The target is a single-stranded DNA-binding protein from Flavobacteriales, possibly one domain of it, and the binder is a helical miniprotein of 92 residues.

Target sequence: MDIIGNIYSREAAEQKTETFRVQKFMLDASYFDNYTQTNRENFLKMQVKNAGIEKLAAIPDGSRVKVFFSIDGGFYDKGDGTKGHAQNLSAFNFEVIKLAENKPATPAAPAPQETDF

Starting binder: GGPKKFSDKELEKIVYIIKKRIIKKLKRNGEEVDKENFKQIEKMLKEGRYRKAARDVLIYYFFLRGEPDELQKVPEEKLDKYLKIVLKMKNN

A model of the two together, with the target as the first chain:
Amino acid sequence: MDIIGNIYSREAAEQKTETFRVQKFMLDASYFDNYTQTNRENFLKMQVKNAGIEKLAAIPDGSRVKVFFSIDGGFYDKGDGTKGHAQNLSAFNFEVIKLAENKPATPAAPAPQETDF
Amino acid sequence: GGPKKFSDKELEKIVYIIKKRIIKKLKRNGEEVDKENFKQIEKMLKEGRYRKAARDVLIYYFFLRGEPDELQKVPEEKLDKYLKIVLKMKNN
Repeated sequence: MDIIGNIYSREAAEQKTETFRVQKFMLDASYFDNYTQTNRENFLKMQVKNAGIEKLAAIPDGSRVKVFFSIDGGFYDKGDGTKGHAQNLSAFNFEVIKLAENKPATPAAPAPQETDF
Repeated sequence: GGPKKFSDKELEKIVYIIKKRIIKKLKRNGEEVDKENFKQIEKMLKEGRYRKAARDVLIYYFFLRGEPDELQKVPEEKLDKYLKIVLKMKNN
């Protein structure tokens, strides 16, 4: 699966094991809905692993990208005899459409409300 | 006191089973196999660190299954339970 958006923010990479790292990031996939003539917010928390962390590191916040990802979800035992549910969006490749120029706050200034058209 | 709960051979088999499932999942997603990660796992096996290697691939497998972050850390108290479950799996 793939989706186009702007890198909105990223969290610090976390070392899960000696051989395994994960990093979470936010993708601003907001779009203009021509039918309603409104911008629709669509902020997606995604994650990368291992080599994907280095791929994301090459892409500044505010850059427009095509993200290749998978969706995974499952039930788990909560420890009290009940089940919880979790799901993740896991990015594994990026295609850069336009690099940002070291801008510190591009998504904060315009994107969520300005894309409603 | 007691004997090991898993032999080195059983732990190596567990690593192999999980590795095959990881590779199958990555290919189904259209994702390239992370060769560097598996080279590091093979190095652990060559160093005799079988239980550590089995734990590390299990955590990676939980990540690919979408398990919550806390289950991805595989508590030591539950590790033997998970290793027993994996050992009973068929490796395809």

The site is mostly strand surface, including target F20, V22, Q47, K49, S70, D72, Y76 and N88, with E18, T19 and N50 in loops. Every structure and outcome here is computed, without experimental confirmation. Each mutant is compared with the incumbent, the best design so far, beginning with the starting binder.

Is D to Y at position 56 worth pursuing? No, it is predicted to bind worse. Binder D56, in helix 3, rests against target T17 and hydrogen-bonds to T19. The mutant cannot be placed reliably, perhaps because the ring is too bulky here.

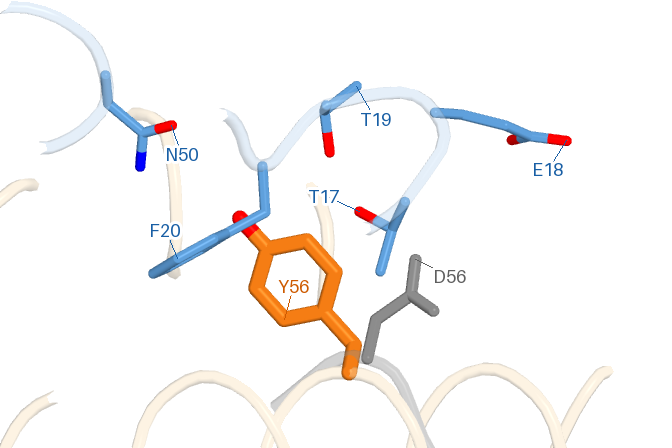
D to Y at position 56 near target T17, E18 and T19, with the old side chain gray, the new one orange and the target's residues blue. Dashes in these pictures mark polar contacts in a single prediction; only those that persist from model to model count as bonds in the text.

Is the effect of K to Y at position 25 positive, negative or null? Strongly negative for predicted affinity. Binder K25, in helix 1, forms a salt bridge with target D72, which tyrosine cannot do. The mutant's placement is uncertain, suggesting that this charge pair matters.

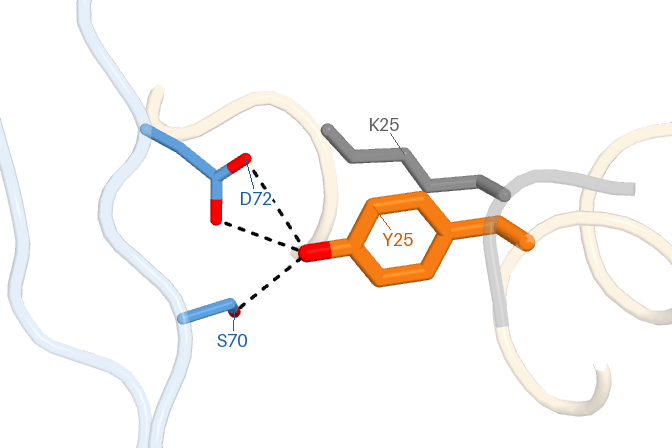
K to Y at position 25, with target S70 and D72.

Does M to E at position 44 cost anything? Yes, much predicted binding is lost. Binder M44, in helix 2, lies against target E18 and T19. No dependable complex emerges, plausibly because the new glutamate repels E18.

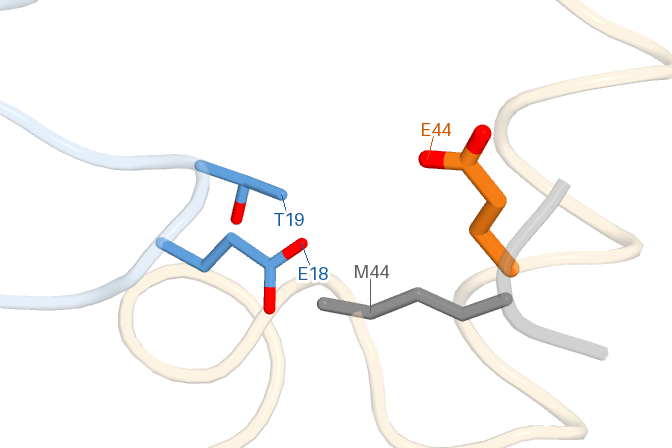
M to E at position 44, laid onto the earlier pose, with target E18 and T19.

Before we order E to A at position 31 with D to E at position 34, does the pair hurt? Yes, predicted binding suffers. In this binder loop, E31 pairs with target K49 and touches F92, while D34 hydrogen-bonds to target N50. One replacement removes a charge and the other lengthens a side chain. Placement becomes doubtful, and either could be responsible.

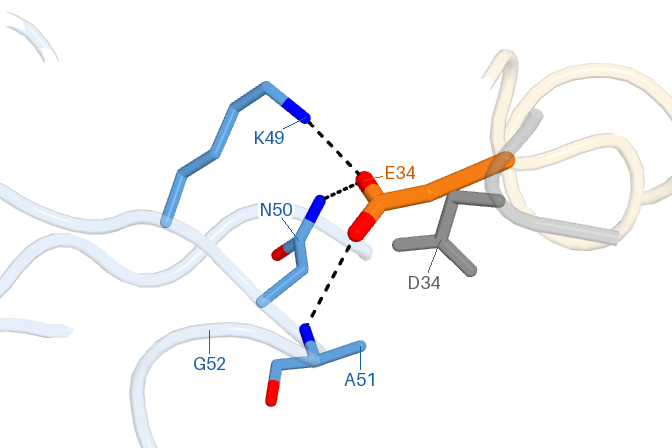
D to E at position 34, with target K49 and N50.

How does L to F at position 64 affect recognition of the target? Predicted recognition improves. In helix 3, binder L64 only grazes target K49 and D72, whereas phenylalanine settles against K49. Neighbouring binder F63 gains contact with target V48 and S90 and a backbone hydrogen bond to Q47, though binder I59 leaves target F20 and binder G66 loses its bond to target N88. The ring may seat the helix better. This mutant becomes the incumbent.

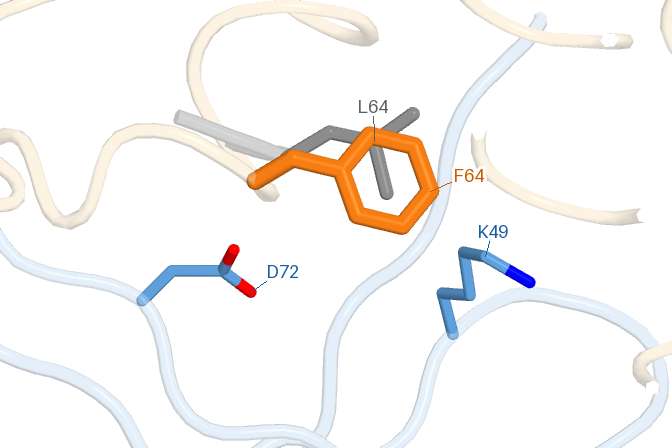
L to F at position 64, with target K49 and D72.

Is F to S at position 63 worth pursuing? Not for predicted binding, which is about unchanged. Binder F63 spans target F20, V22, Q47, V48, K49 and S90, and serine keeps only F20. New contacts may compensate: binder N29 and F64 reach target D72, and binder E31 hydrogen-bonds to target S70. The incumbent keeps F63.

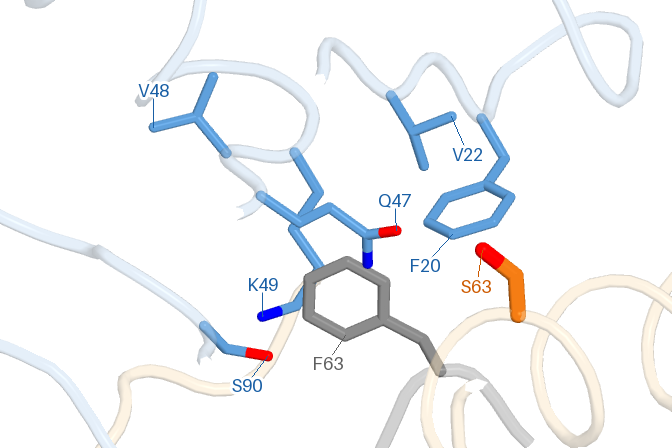
F to S at position 63, with target F20, V22, Q47 and K49.

Is the effect of D to S at position 34 with K to L at position 52 positive, negative or null? Strongly negative in the prediction. Binder D34 only skims target N50 and A51, but binder K52, in helix 3, forms a salt bridge with target E18. The mutant finds no reliable position. The lost bridge is a plausible cause, though neither replacement is tried alone.

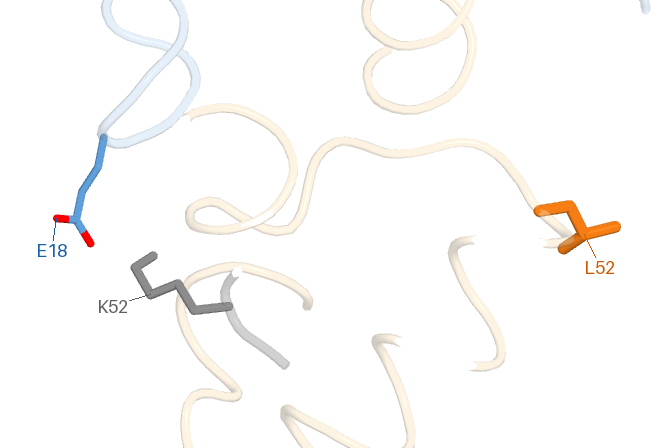
K to L at position 52, laid onto the earlier pose, with target E18.

Does K to H at position 78 cost anything? No, predicted binding holds. Binder K78, in helix 5, brushes target D77, and histidine makes no lasting contact. Binder D34 gains a salt bridge to target K49 and binder D56 a hydrogen bond to target T19, without net benefit. The incumbent stays.

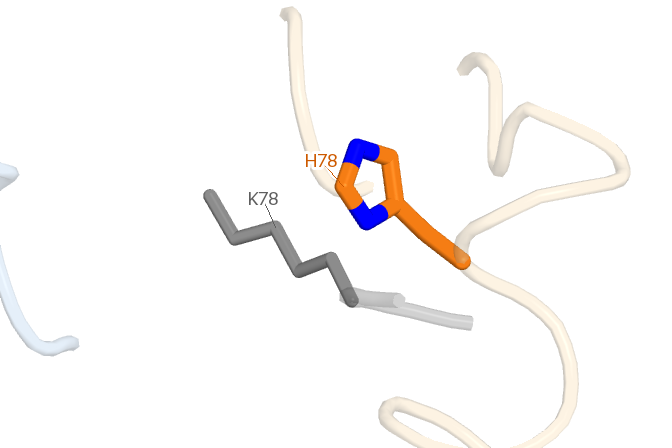
K to H at position 78, with the old binder laid onto the new pose and no target residue close enough to draw.

Would D to S at position 56 hurt if we ordered it? No, it is predicted to be essentially neutral. Binder D56 leans on target T17, while serine just grazes T17 and T19. Taken with the earlier tyrosine, this suggests that size matters more here than charge. D56 remains.

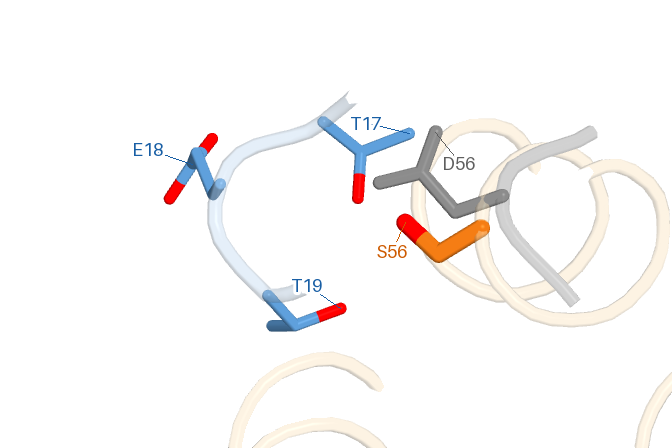
D to S at position 56, with target T17, E18 and T19.

How do N to K at position 37 and F to R at position 63 affect recognition? Predicted recognition suffers badly. Binder N37, in helix 2, lightly touches target T19, F20 and N50, while binder F63 covers the patch around target F20 and V22. The mutant has no trustworthy placement. Since serine is tolerated at 63, added positive charge near target K49 is a likelier culprit than the missing ring, though either replacement could be at fault.

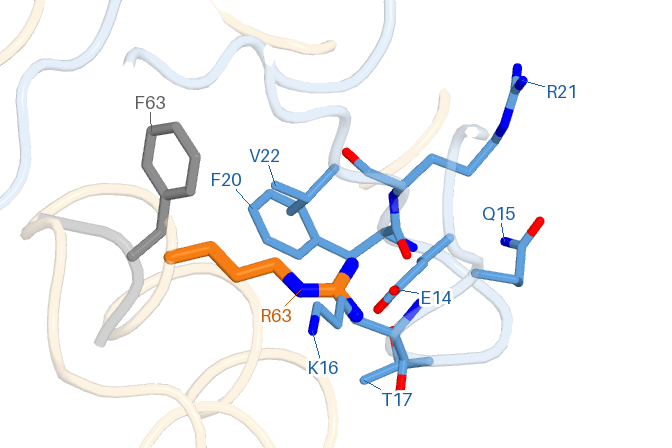
F to R at position 63, laid onto the earlier pose, with target K16, F20 and V22.

Is I to E at position 41 with F to W at position 63 worth pursuing? No, it is predicted to bind worse. Binder I41, in helix 2, touches target T19, and glutamate lets go. Tryptophan keeps most of the phenylalanine's contacts and adds hydrogen bonds to target Q47 and N88. However, binder M44 and R49 lose target E18, and binder F64 loses target K49. These losses may outweigh the gains, but the two replacements cannot be separated.

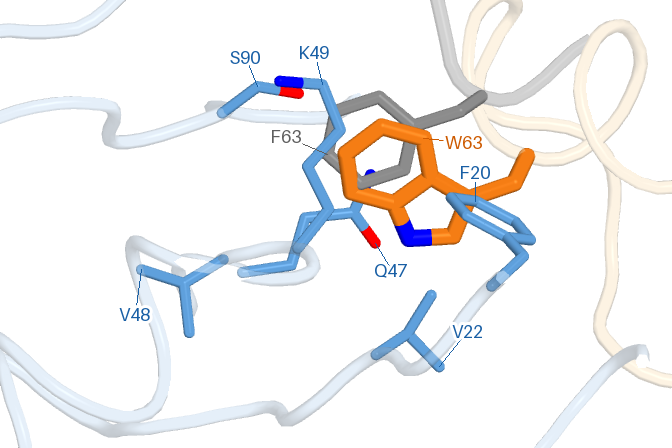
F to W at position 63, with target F20, V22, Q47 and K49.

Is the effect of N to W at position 29 positive, negative or null? Negative for predicted affinity. Binder N29, in helix 1, hydrogen-bonds to target S70. Tryptophan touches S70 and M1 but drops that bond, and binder M44 and R49 lose target E18, despite gains elsewhere at target K49 and F20. A small polar group seems to suit S70 better.

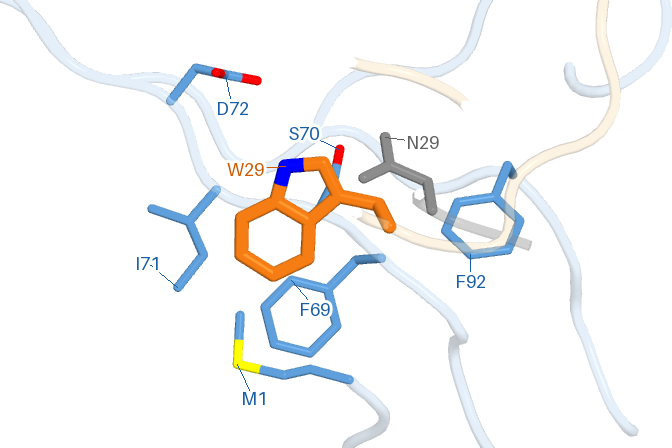
N to W at position 29, with target M1, S70 and D72.

Does D to S at position 69 cost anything? No, predicted binding holds. Binder D69, in helix 4, forms a salt bridge with target K24, whereas serine merely brushes K16 and K24. That bridge appears dispensable, perhaps because water competes for it. The incumbent is unchanged.

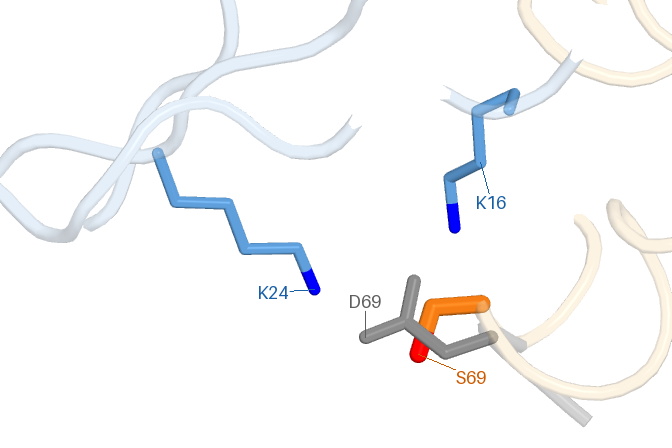
D to S at position 69, with target K16 and K24.

Before we order N to F at position 37 with G to V at position 66, does the pair hurt? No, it is predicted to help. Both original residues only skim the target. Binder F37 now rests on target T19, and binder V66, in a loop, meets target Y76 and hydrogen-bonds through its backbone to N88. The backbones of binder F63 and F64 also bond to N88, although F64 leaves target K49 and binder P68 leaves target Y76. Added nonpolar contact and backbone bonding may explain the gain. Both replacements enter the incumbent and share the credit.

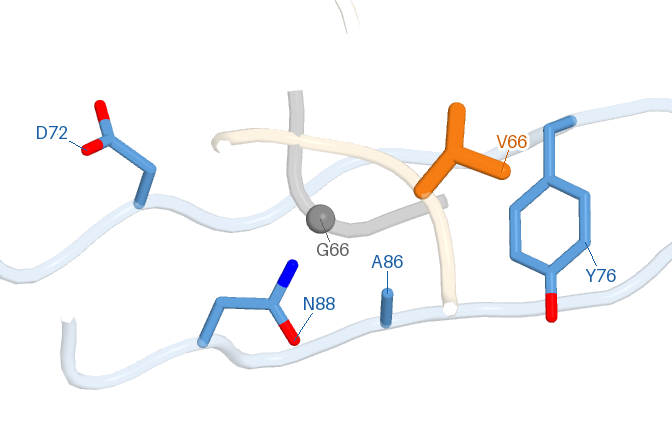
G to V at position 66, with target D72, Y76, A86 and N88.

How does Y to A at position 60 affect recognition? Predicted recognition suffers greatly. Binder Y60, in helix 3, lies against target F20 and K49, and alanine reaches only F20. Binder F63 also loses target V48 and its bond to Q47, and binder N29 loosens from target S70. The tyrosine probably supports the surrounding interface as well as its own contacts.

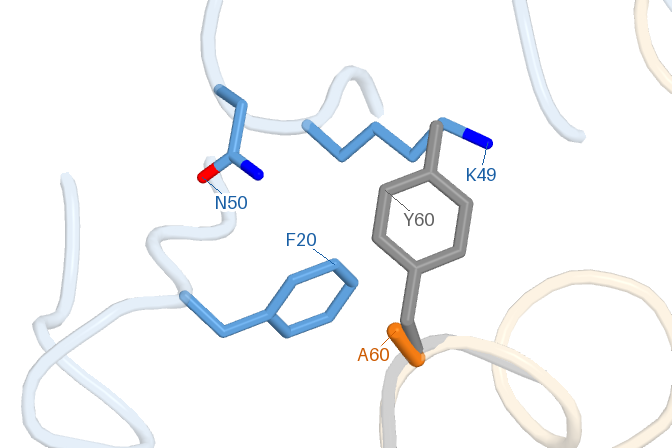
Y to A at position 60, with target F20, K49 and N50.

Is K to R at position 78 worth pursuing? Not for predicted binding, which stays about level. Binder K78 now hydrogen-bonds to the backbone of the target's own K78, while arginine only grazes that residue and D77. As with histidine, the position seems to matter little, and lysine stays.

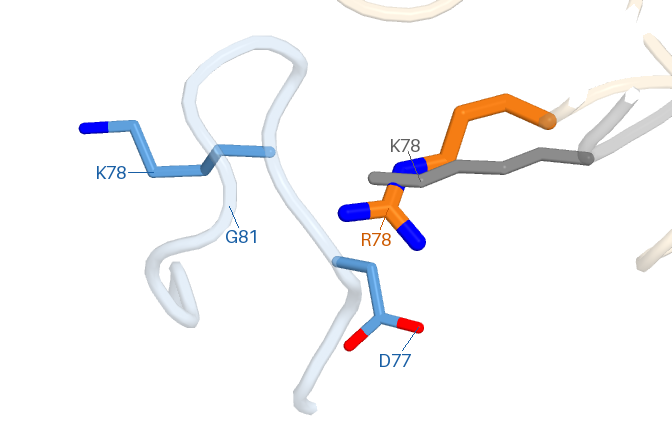
K to R at position 78, with target D77, K78 and G81.

Is the effect of E to L at position 67 positive, negative or null? Positive for predicted affinity. Binder E67, in a loop, touches target Y76 and A86. Leucine keeps only Y76, but a nonpolar side chain plausibly suits that ring better. The binder also shifts: its D34 pairs with target K49, its K52 with target E18, and its F37 reaches target F20. Meanwhile binder M44 leaves target E18 and T19, and binder N29 loosens from target S70, so the gain may not be purely local. This mutant becomes the incumbent.

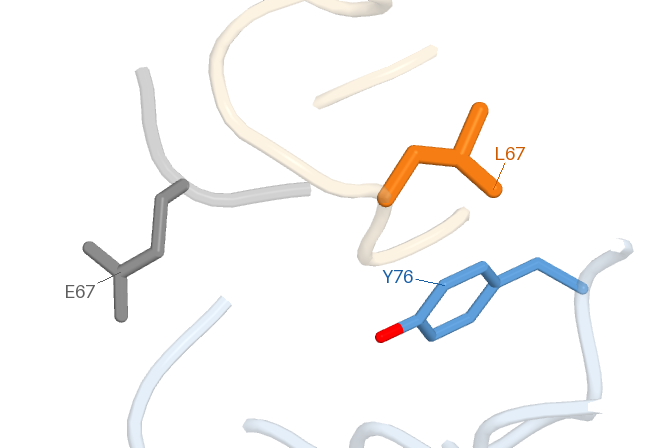
E to L at position 67, with the old binder laid onto the new pose, beside target Y76.

Do G to W at position 30 and V to W at position 66 cost anything? Yes, a great deal of predicted binding is lost. Binder G30, in a loop, has no steady target contact, while binder V66 now sits against target A86, Q87 and N88. The mutant cannot be positioned with confidence. Crowding at 66 or strain from replacing a flexible glycine could each explain it.

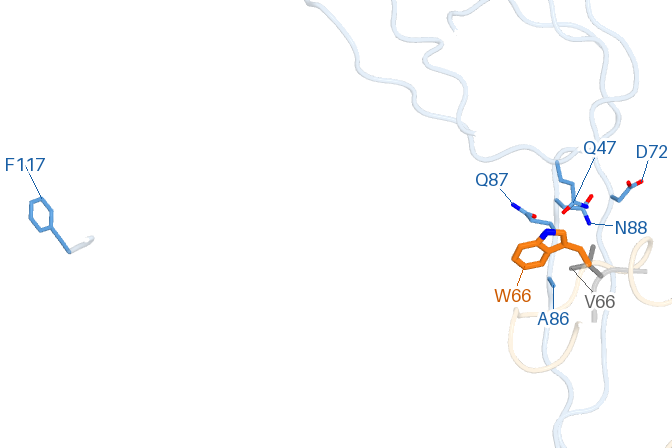
V to W at position 66, with target A86, Q87 and N88.

Would V to A at position 66 hurt if we ordered it? No, it is predicted to be essentially neutral. Alanine keeps target Q87 and trades A86 and N88 for D72 and G73. Elsewhere, binder R49 gains a salt bridge to target E18 as binder D34 loses one to target K49. A small side chain seems sufficient, and the incumbent keeps valine.

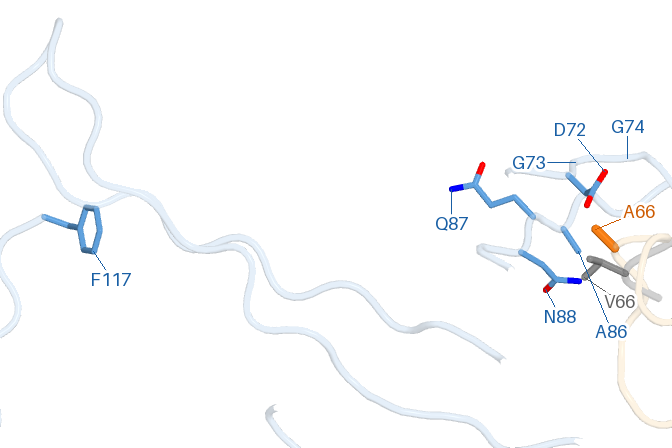
V to A at position 66, with target D72, G73, Q87 and N88.

The best design overall carries L to F at position 64, N to F at position 37, G to V at position 66 and E to L at position 67. It is predicted to bind far better than the start, with a confidently modelled interface.

Final binder: GGPKKFSDKELEKIVYIIKKRIIKKLKRNGEEVDKEFFKQIEKMLKEGRYRKAARDVLIYYFFFRVLPDELQKVPEEKLDKYLKIVLKMKNN

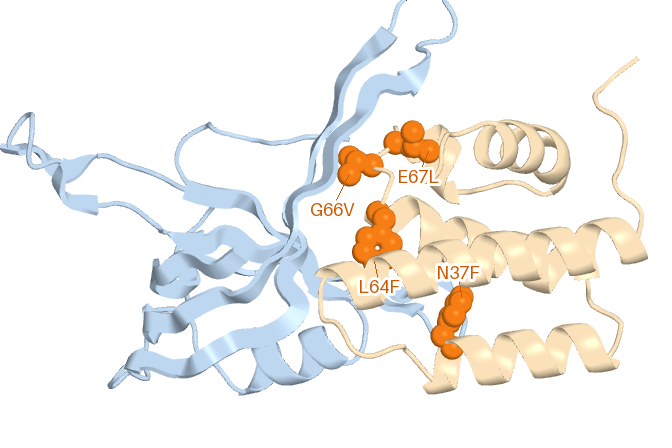
The whole final complex, with the target pale blue, the binder pale orange and side chains that differ from the start as orange spheres.

For this target, the predictions favor tyrosine at binder position 60, against target F20 and K49, and lysine at 25, opposite target D72. They favor leucine at 67 beside target Y76, and phenylalanine at 37 over target T19 and F20, though the latter is tried only together with valine at 66. Phenylalanine at 64 helps when introduced, even though it has no clear contact in the final complex. Binder F63 covers a broad patch, yet serine there performs similarly.

Around that centre, the predictions favor a small hydrogen-bonding residue at 29 for target S70 and modest side chains at 56 and 66. With less certainty, since the evidence comes from paired replacements, they favor lysine at 52 for target E18 and the original acids at 31 and 34 for target K49 and N50. Positions 69 and 78 look tolerant. They disfavor large rings at 29 and 56, an acid at 44 near target E18, and giving up binder K25 or Y60.